Q: The target is a DUF4176 domain-containing protein from Pseudoscardovia radai.

Target sequence: MSSDEQIILPLGSIVHVKGGTEEQRLMIVARGSLTEVDGTTGYFDYAAVSCPEGLVDASQMLFFNREDVKDVVFVGFRDAREQFFAEHYDQVVSATPYPKLHVTREDSHE

Starting minibinder: SRELRRLREEVERSYRRMREAVRRAPSSKKIILALGPLGGVLIVDDVSNDGKVTKEEALEYLDALEEAFLEILDEEEQ

How does this design sit?

A: The structures and binding outcomes here are all computed, not measured. The binder's first strand and following loop run along target residues 30 to 33, with binder Leu35 hydrogen-bonded backbone to backbone with target Arg31. Its second helix covers a largely hydrophobic target surface running from Phe84 to Tyr98. From its first helix, Glu10 forms a salt bridge with target Arg81.

Q: Would A34S+L42F+L70E make the binder better?

A: Probably, yes, so this mutant becomes the baseline. Binder Ser34 and Phe42 keep their predecessors' partners, target Ala30 and Met61, while position 70 stays off the interface. Binder Pro37 gains contact with target Glu82, and binder Gly51 a backbone hydrogen bond to target Thr35. No single mutation can be credited.

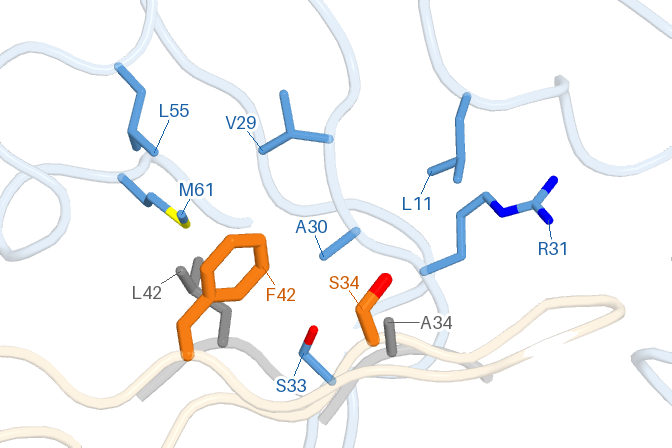
A34S and L42F near target Ala30 and Met61, with old side chains gray, new ones orange and target residues blue. Each close-up shows one of several predicted models, with close polar atoms joined by dashes; the discussion ignores those that don't recur across predictions.

Q: How does Y61N stack up against the baseline?

A: Far behind it in predicted binding. Binder Tyr61 lies against target Leu34, Thr96 and Tyr98 and hydrogen-bonds to the backbone of target Gly32. Asparagine bonds to Thr96 instead, and is probably too short and polar for this space.

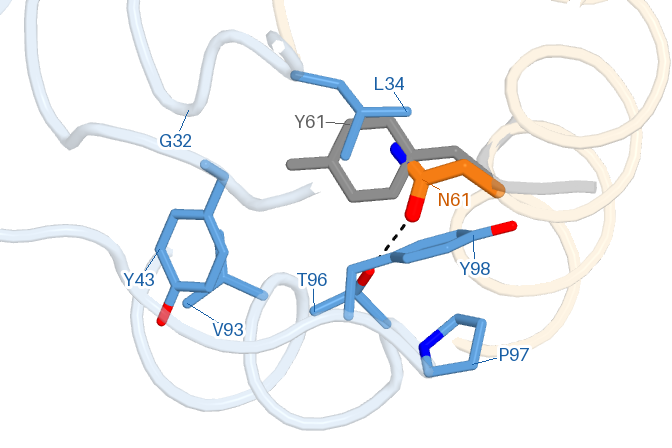
Y61N with target Gly32, Leu34, Thr96 and Tyr98.

Q: Is S34M+L35Y+A58Y an improvement?

A: No, a predicted regression. Binder Met34 still meets target Ala30, and binder Tyr58 adds a hydrogen bond to the backbone of target Leu34. But binder Tyr35 only grazes target Arg31 and Gly32, losing leucine's backbone pairing and its contact with target Phe85, which may outweigh the gain.

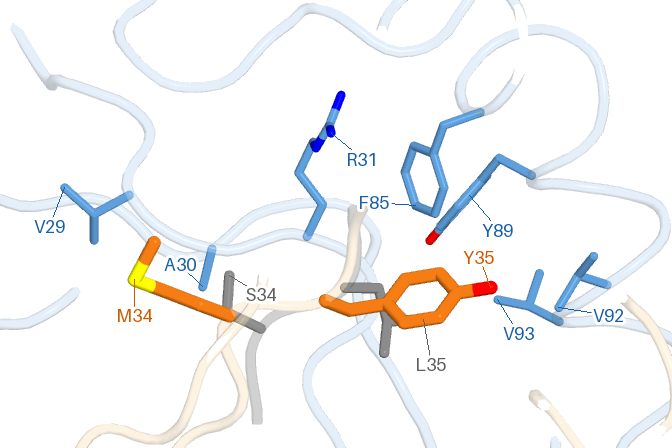
L35Y and S34M with target Ala30, Arg31 and Phe85.

Q: Should L35W+P37E+E57L keep, gain or lose binding?

A: It is likely to lose a great deal. Binder Trp35 reaches target Tyr89, Val92 and Val93 but leaves Arg31. Binder Glu37 forms a salt bridge with target Arg81 but lacks proline's contacts with Glu82 and Phe85, and binder Leu57 drops the hydrogen bond to target Thr41. Any of these could contribute.

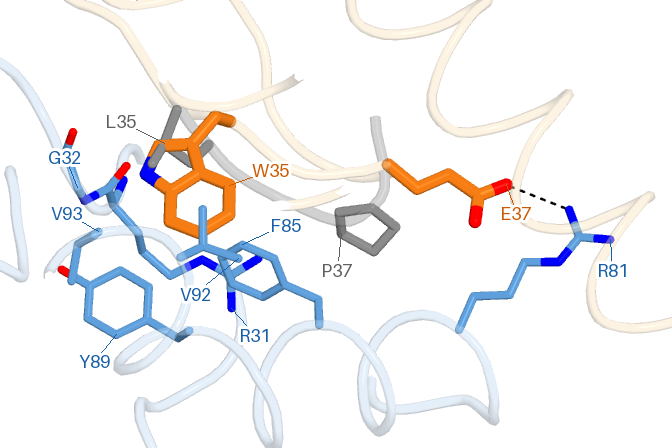
L35W and P37E with target Arg31, Arg81 and Tyr89.

Q: Would Y61M improve the binder?

A: Probably not; it looks worse. Methionine keeps contact with target Leu34, Thr96 and Tyr98 but has no hydroxyl for Gly32, suggesting that hydrophobic contact alone is not enough.

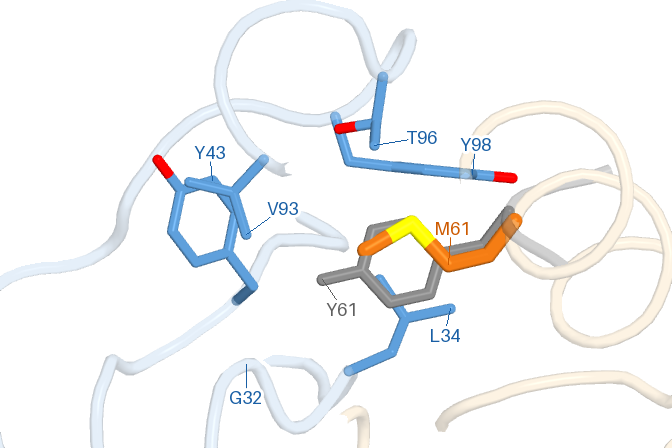
Y61M with target Gly32, Leu34 and Thr96.

Q: How does Y61W compare with the baseline?

A: It is predicted to fall behind. Tryptophan adds contact with target Tyr43 but loses the hydrogen bond to Gly32. Binder Leu33 also loses its backbone bond to target Ser33, so the larger ring may nudge the strand aside.

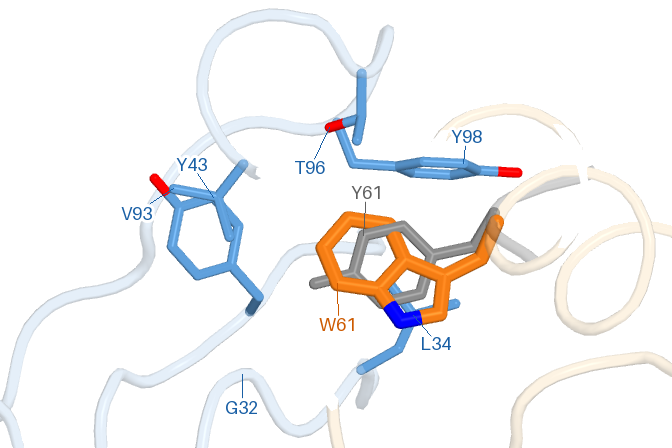
Y61W with target Gly32, Leu34 and Tyr43.

Q: Does D50S improve binding?

A: Yes, a predicted improvement, and it joins the baseline. Neither residue at this binder loop position touches the target steadily, though binder Leu35 gains further backbone hydrogen bonding to target Arg31. The contacts do not explain how.

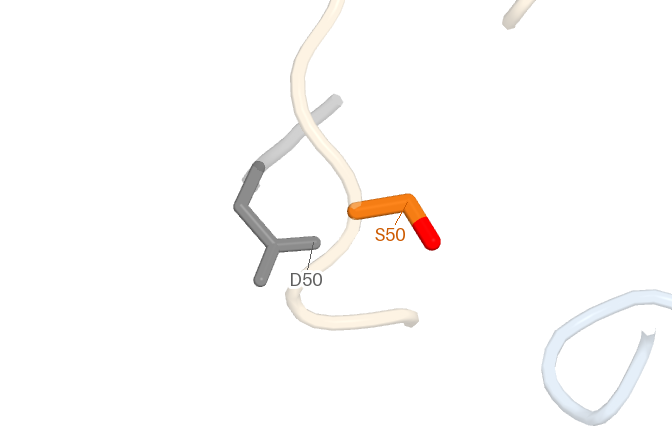
D50S, with no target residue close enough to draw.

Q: Is L33A+Y61L expected to keep, gain or lose binding?

A: It is expected to lose heavily. The baseline has binder Leu33 bonded to target Ser33 and binder Tyr61 to target Gly32, but this mutant cannot be placed reliably on the target, so its contacts are unknown.

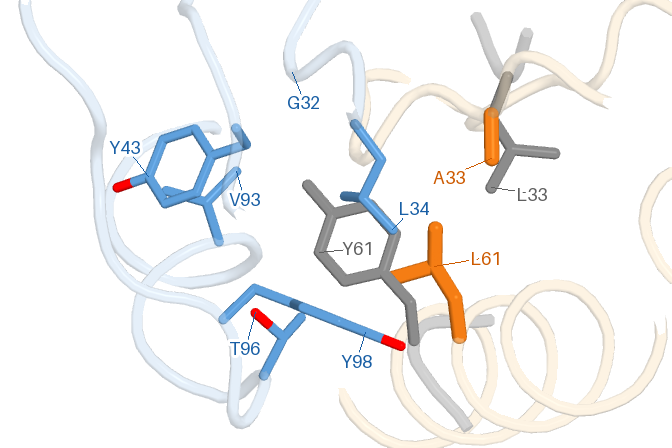
Y61L and L33A with target Gly32, Leu34 and Tyr98.

Q: Would E10D+E60F make a better binder?

A: Probably not; it looks unchanged, so the baseline stays. Binder Asp10 preserves the salt bridge with target Arg81. Binder Phe60 rests against target Pro97 and Tyr98 without glutamate's hydrogen bond to Tyr98, a loss the ring's contact may offset.

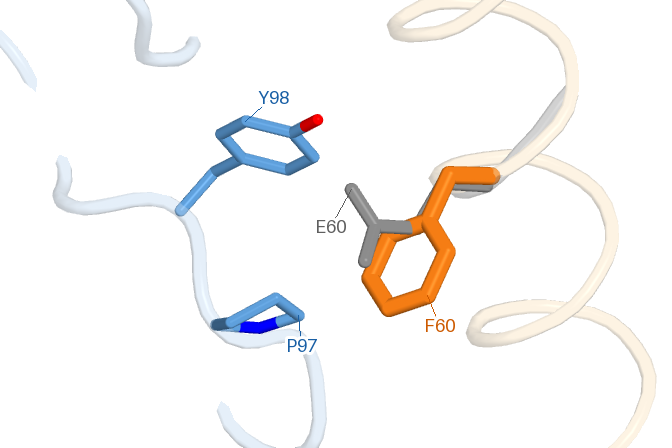
E60F with target Pro97 and Tyr98.

Q: Where does P37Y+I72L+E76Y stand against the baseline?

A: Roughly level in the predictions, and it is not kept. Binder Tyr37 loses proline's contact with target Phe85, and binder Leu72 loses target Gln91, while binder Tyr76 gains a hydrogen bond to target His88. These changes may cancel.

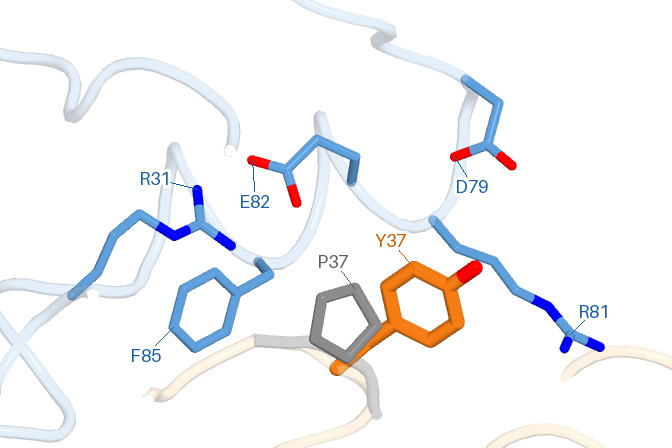
P37Y with target Arg81, Glu82 and Phe85.

Q: Is L38G+N49D an improvement?

A: Yes, it is predicted to bind better and becomes the baseline. Binder Leu38 only brushes target Arg81, and neither Gly38 nor Asp49 makes steady contact. Elsewhere, binder Asp46 meets target Ser59, and binder Gly51 bonds through its backbone to target Glu36. The loops may settle better, though either mutation could be responsible.

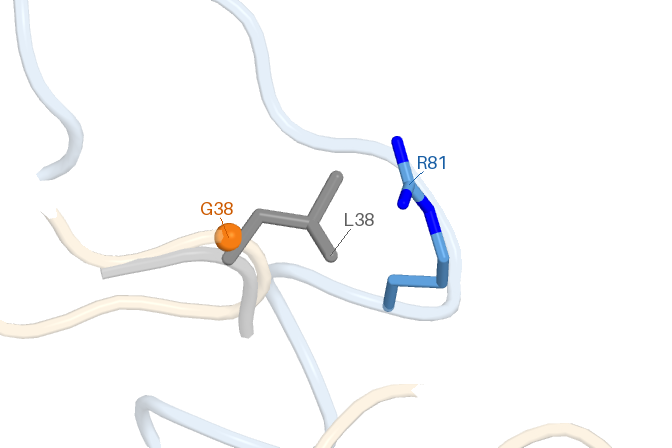
L38G with target Arg81.

Q: Should S34P+A58L+I72V keep, gain or lose binding?

A: A large loss is likely. Binder Leu58 and Val72 add contact with target Leu34 and Phe84, respectively. But binder Pro34 leaves target Ala30, and neighboring Leu35 loses its backbone pairing with target Arg31. Proline, rigid and lacking an amide hydrogen, plausibly distorts the strand.

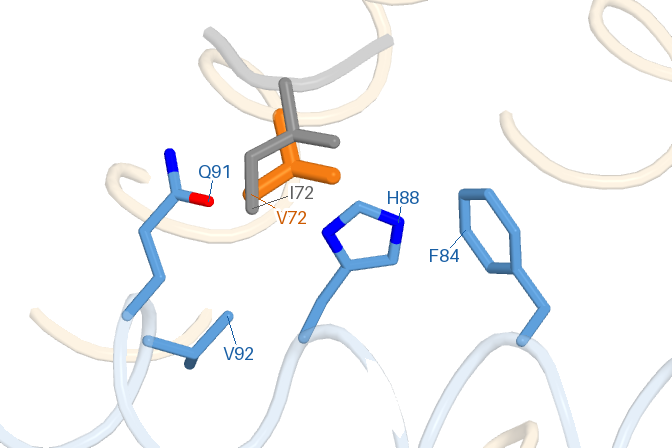
I72V with target Phe84, His88 and Gln91.

Q: Would A68W make the binder better?

A: Probably not; it looks worse. In the binder's second helix, tryptophan keeps alanine's contact with target Val92 and adds Ala95. The contacts do not explain the decline, though the ring may be too bulky here.

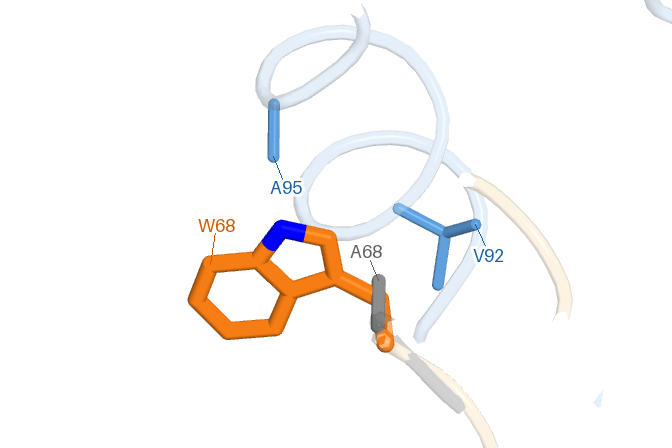
A68W with target Val92 and Ala95.

Q: How does L33R+L35S+Y61F stack up?

A: Far behind the baseline in the predictions, with the binder shifting position. Binder Arg33 and Ser35 lose steady contact, including the bonds to target Ser33 and Arg31. Binder Phe61 keeps tyrosine's hydrophobic contacts but cannot bond to target Gly32. Their separate costs are unknown.

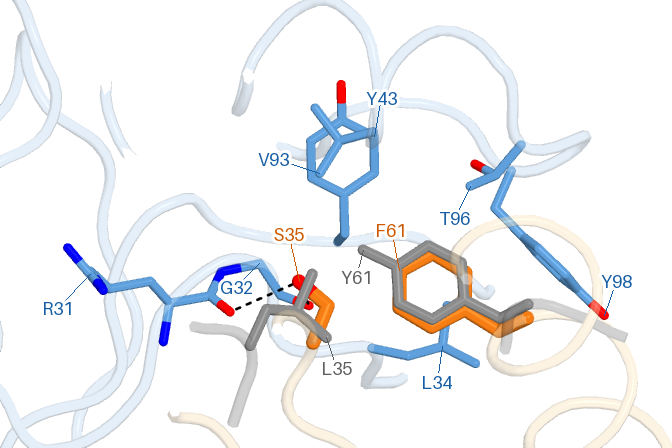
Y61F and L35S with target Arg31, Gly32 and Leu34.

Q: Does G51V+I72N+L73F improve binding?

A: No, a regression is predicted. Binder Val51 reaches target Phe63 but loses glycine's backbone bonding to Glu36. Binder Asn72 hydrogen-bonds to target Gln91 and leaves His88, which binder Phe73 picks up. Binder Glu57 also loses target Thr41, so the cost may be spread around.

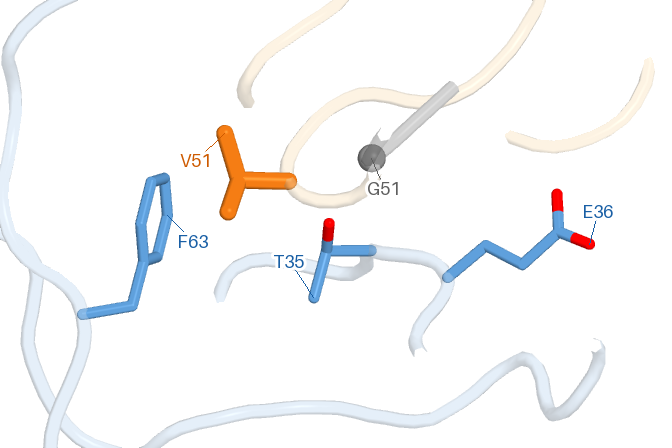
G51V with target Thr35, Glu36 and Phe63.

Q: Is L35W alone expected to keep, gain or lose binding?

A: It is expected to lose a lot. Tryptophan touches target Phe85, Tyr89, Val92 and Val93 and bonds to the Gly32 backbone, yet gives up leucine's backbone bonding to Arg31. That pairing seems to matter more than added hydrophobic contact.

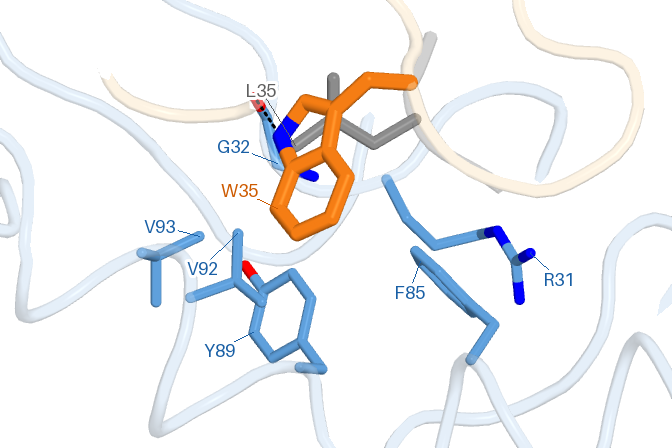
L35W with target Arg31, Gly32, Phe85 and Tyr89.

Q: Would L7D improve the binder?

A: Probably not; it looks unchanged and is not kept. In the binder's first helix, Leu7 lies against target Phe84, which aspartate hardly reaches, so that contact appears to contribute little.

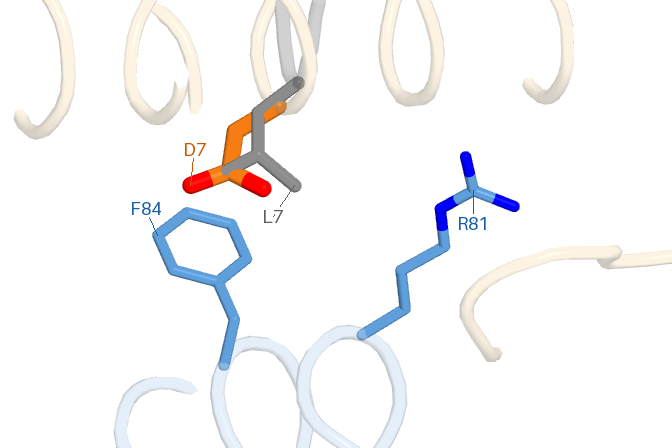
L7D with target Arg81 and Phe84.

Q: How does I31L+S34W compare with the baseline?

A: It is predicted to be far behind. Binder position 31 still skims target Leu34, and binder Trp34 still meets target Ala30. Binder Pro37 loses target Glu82 and binder Asp46 loses target Ser59. Crowding by tryptophan is possible, but the contacts hardly explain so large a drop.

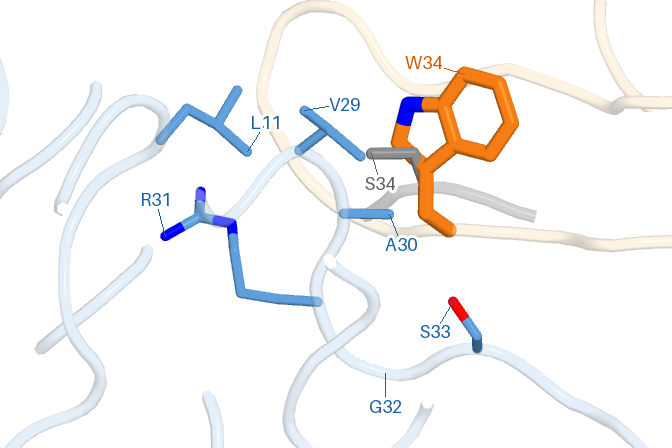
S34W with target Val29, Ala30 and Arg31.

Q: Is D46E+G51M an improvement?

A: No, a large predicted regression. Binder Glu46 keeps only faint contact with target Ser59. Binder Met51 adds target Phe63 and retains most of glycine's backbone bonding to Thr35 and Glu36. The loop may favor glycine's flexibility, but the contacts leave the cause unclear.

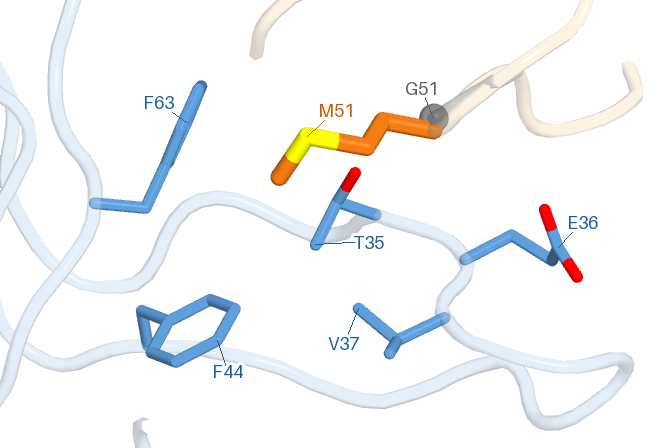
G51M with target Thr35, Glu36 and Phe63.

Q: Which design comes out best?

A: The one carrying A34S+L42F+L70E, D50S and L38G+N49D. It is predicted to bind far better than the starting design, with a confidently modelled interface.

Final sequence: SRELRRLREEVERSYRRMREAVRRAPSSKKIILSLGPGGGVFIVDDVSDSGKVTKEEALEYLDALEEAFEEILDEEEQ

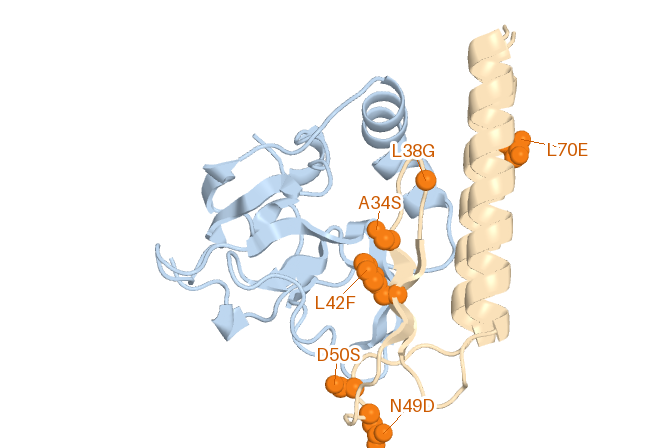
The whole final complex, with the target pale blue, the binder pale orange and side chains that differ from the start as orange spheres.

Q: What does this target want from a binder?

A: The predictions favor hydrogen bonds along target residues 31 to 36, supported by well-fitting side chains. They favor leucine at binder position 35, its backbone paired with target Arg31, and tyrosine at 61, whose ring fits among target Leu34, Thr96 and Tyr98 while its hydroxyl reaches Gly32. Alanine is preferred to tryptophan at binder position 68. Leu33, a small residue at 34 and glycine at 51 also look worth keeping in the binder, though that evidence comes from combined mutations.

Binder Leu65, Phe69 and Leu73 cover the hydrophobic target patch of Phe84, Phe85, Val92 and Val93, although no mutant isolates their contribution. Binder positions 7, 10, 37, 60 and 76 appear more tolerant, and loop changes without direct contact, such as D50S, can help. The predictions argue against adding bulk just to reach more of the target, especially at the expense of hydrogen bonds to its backbone.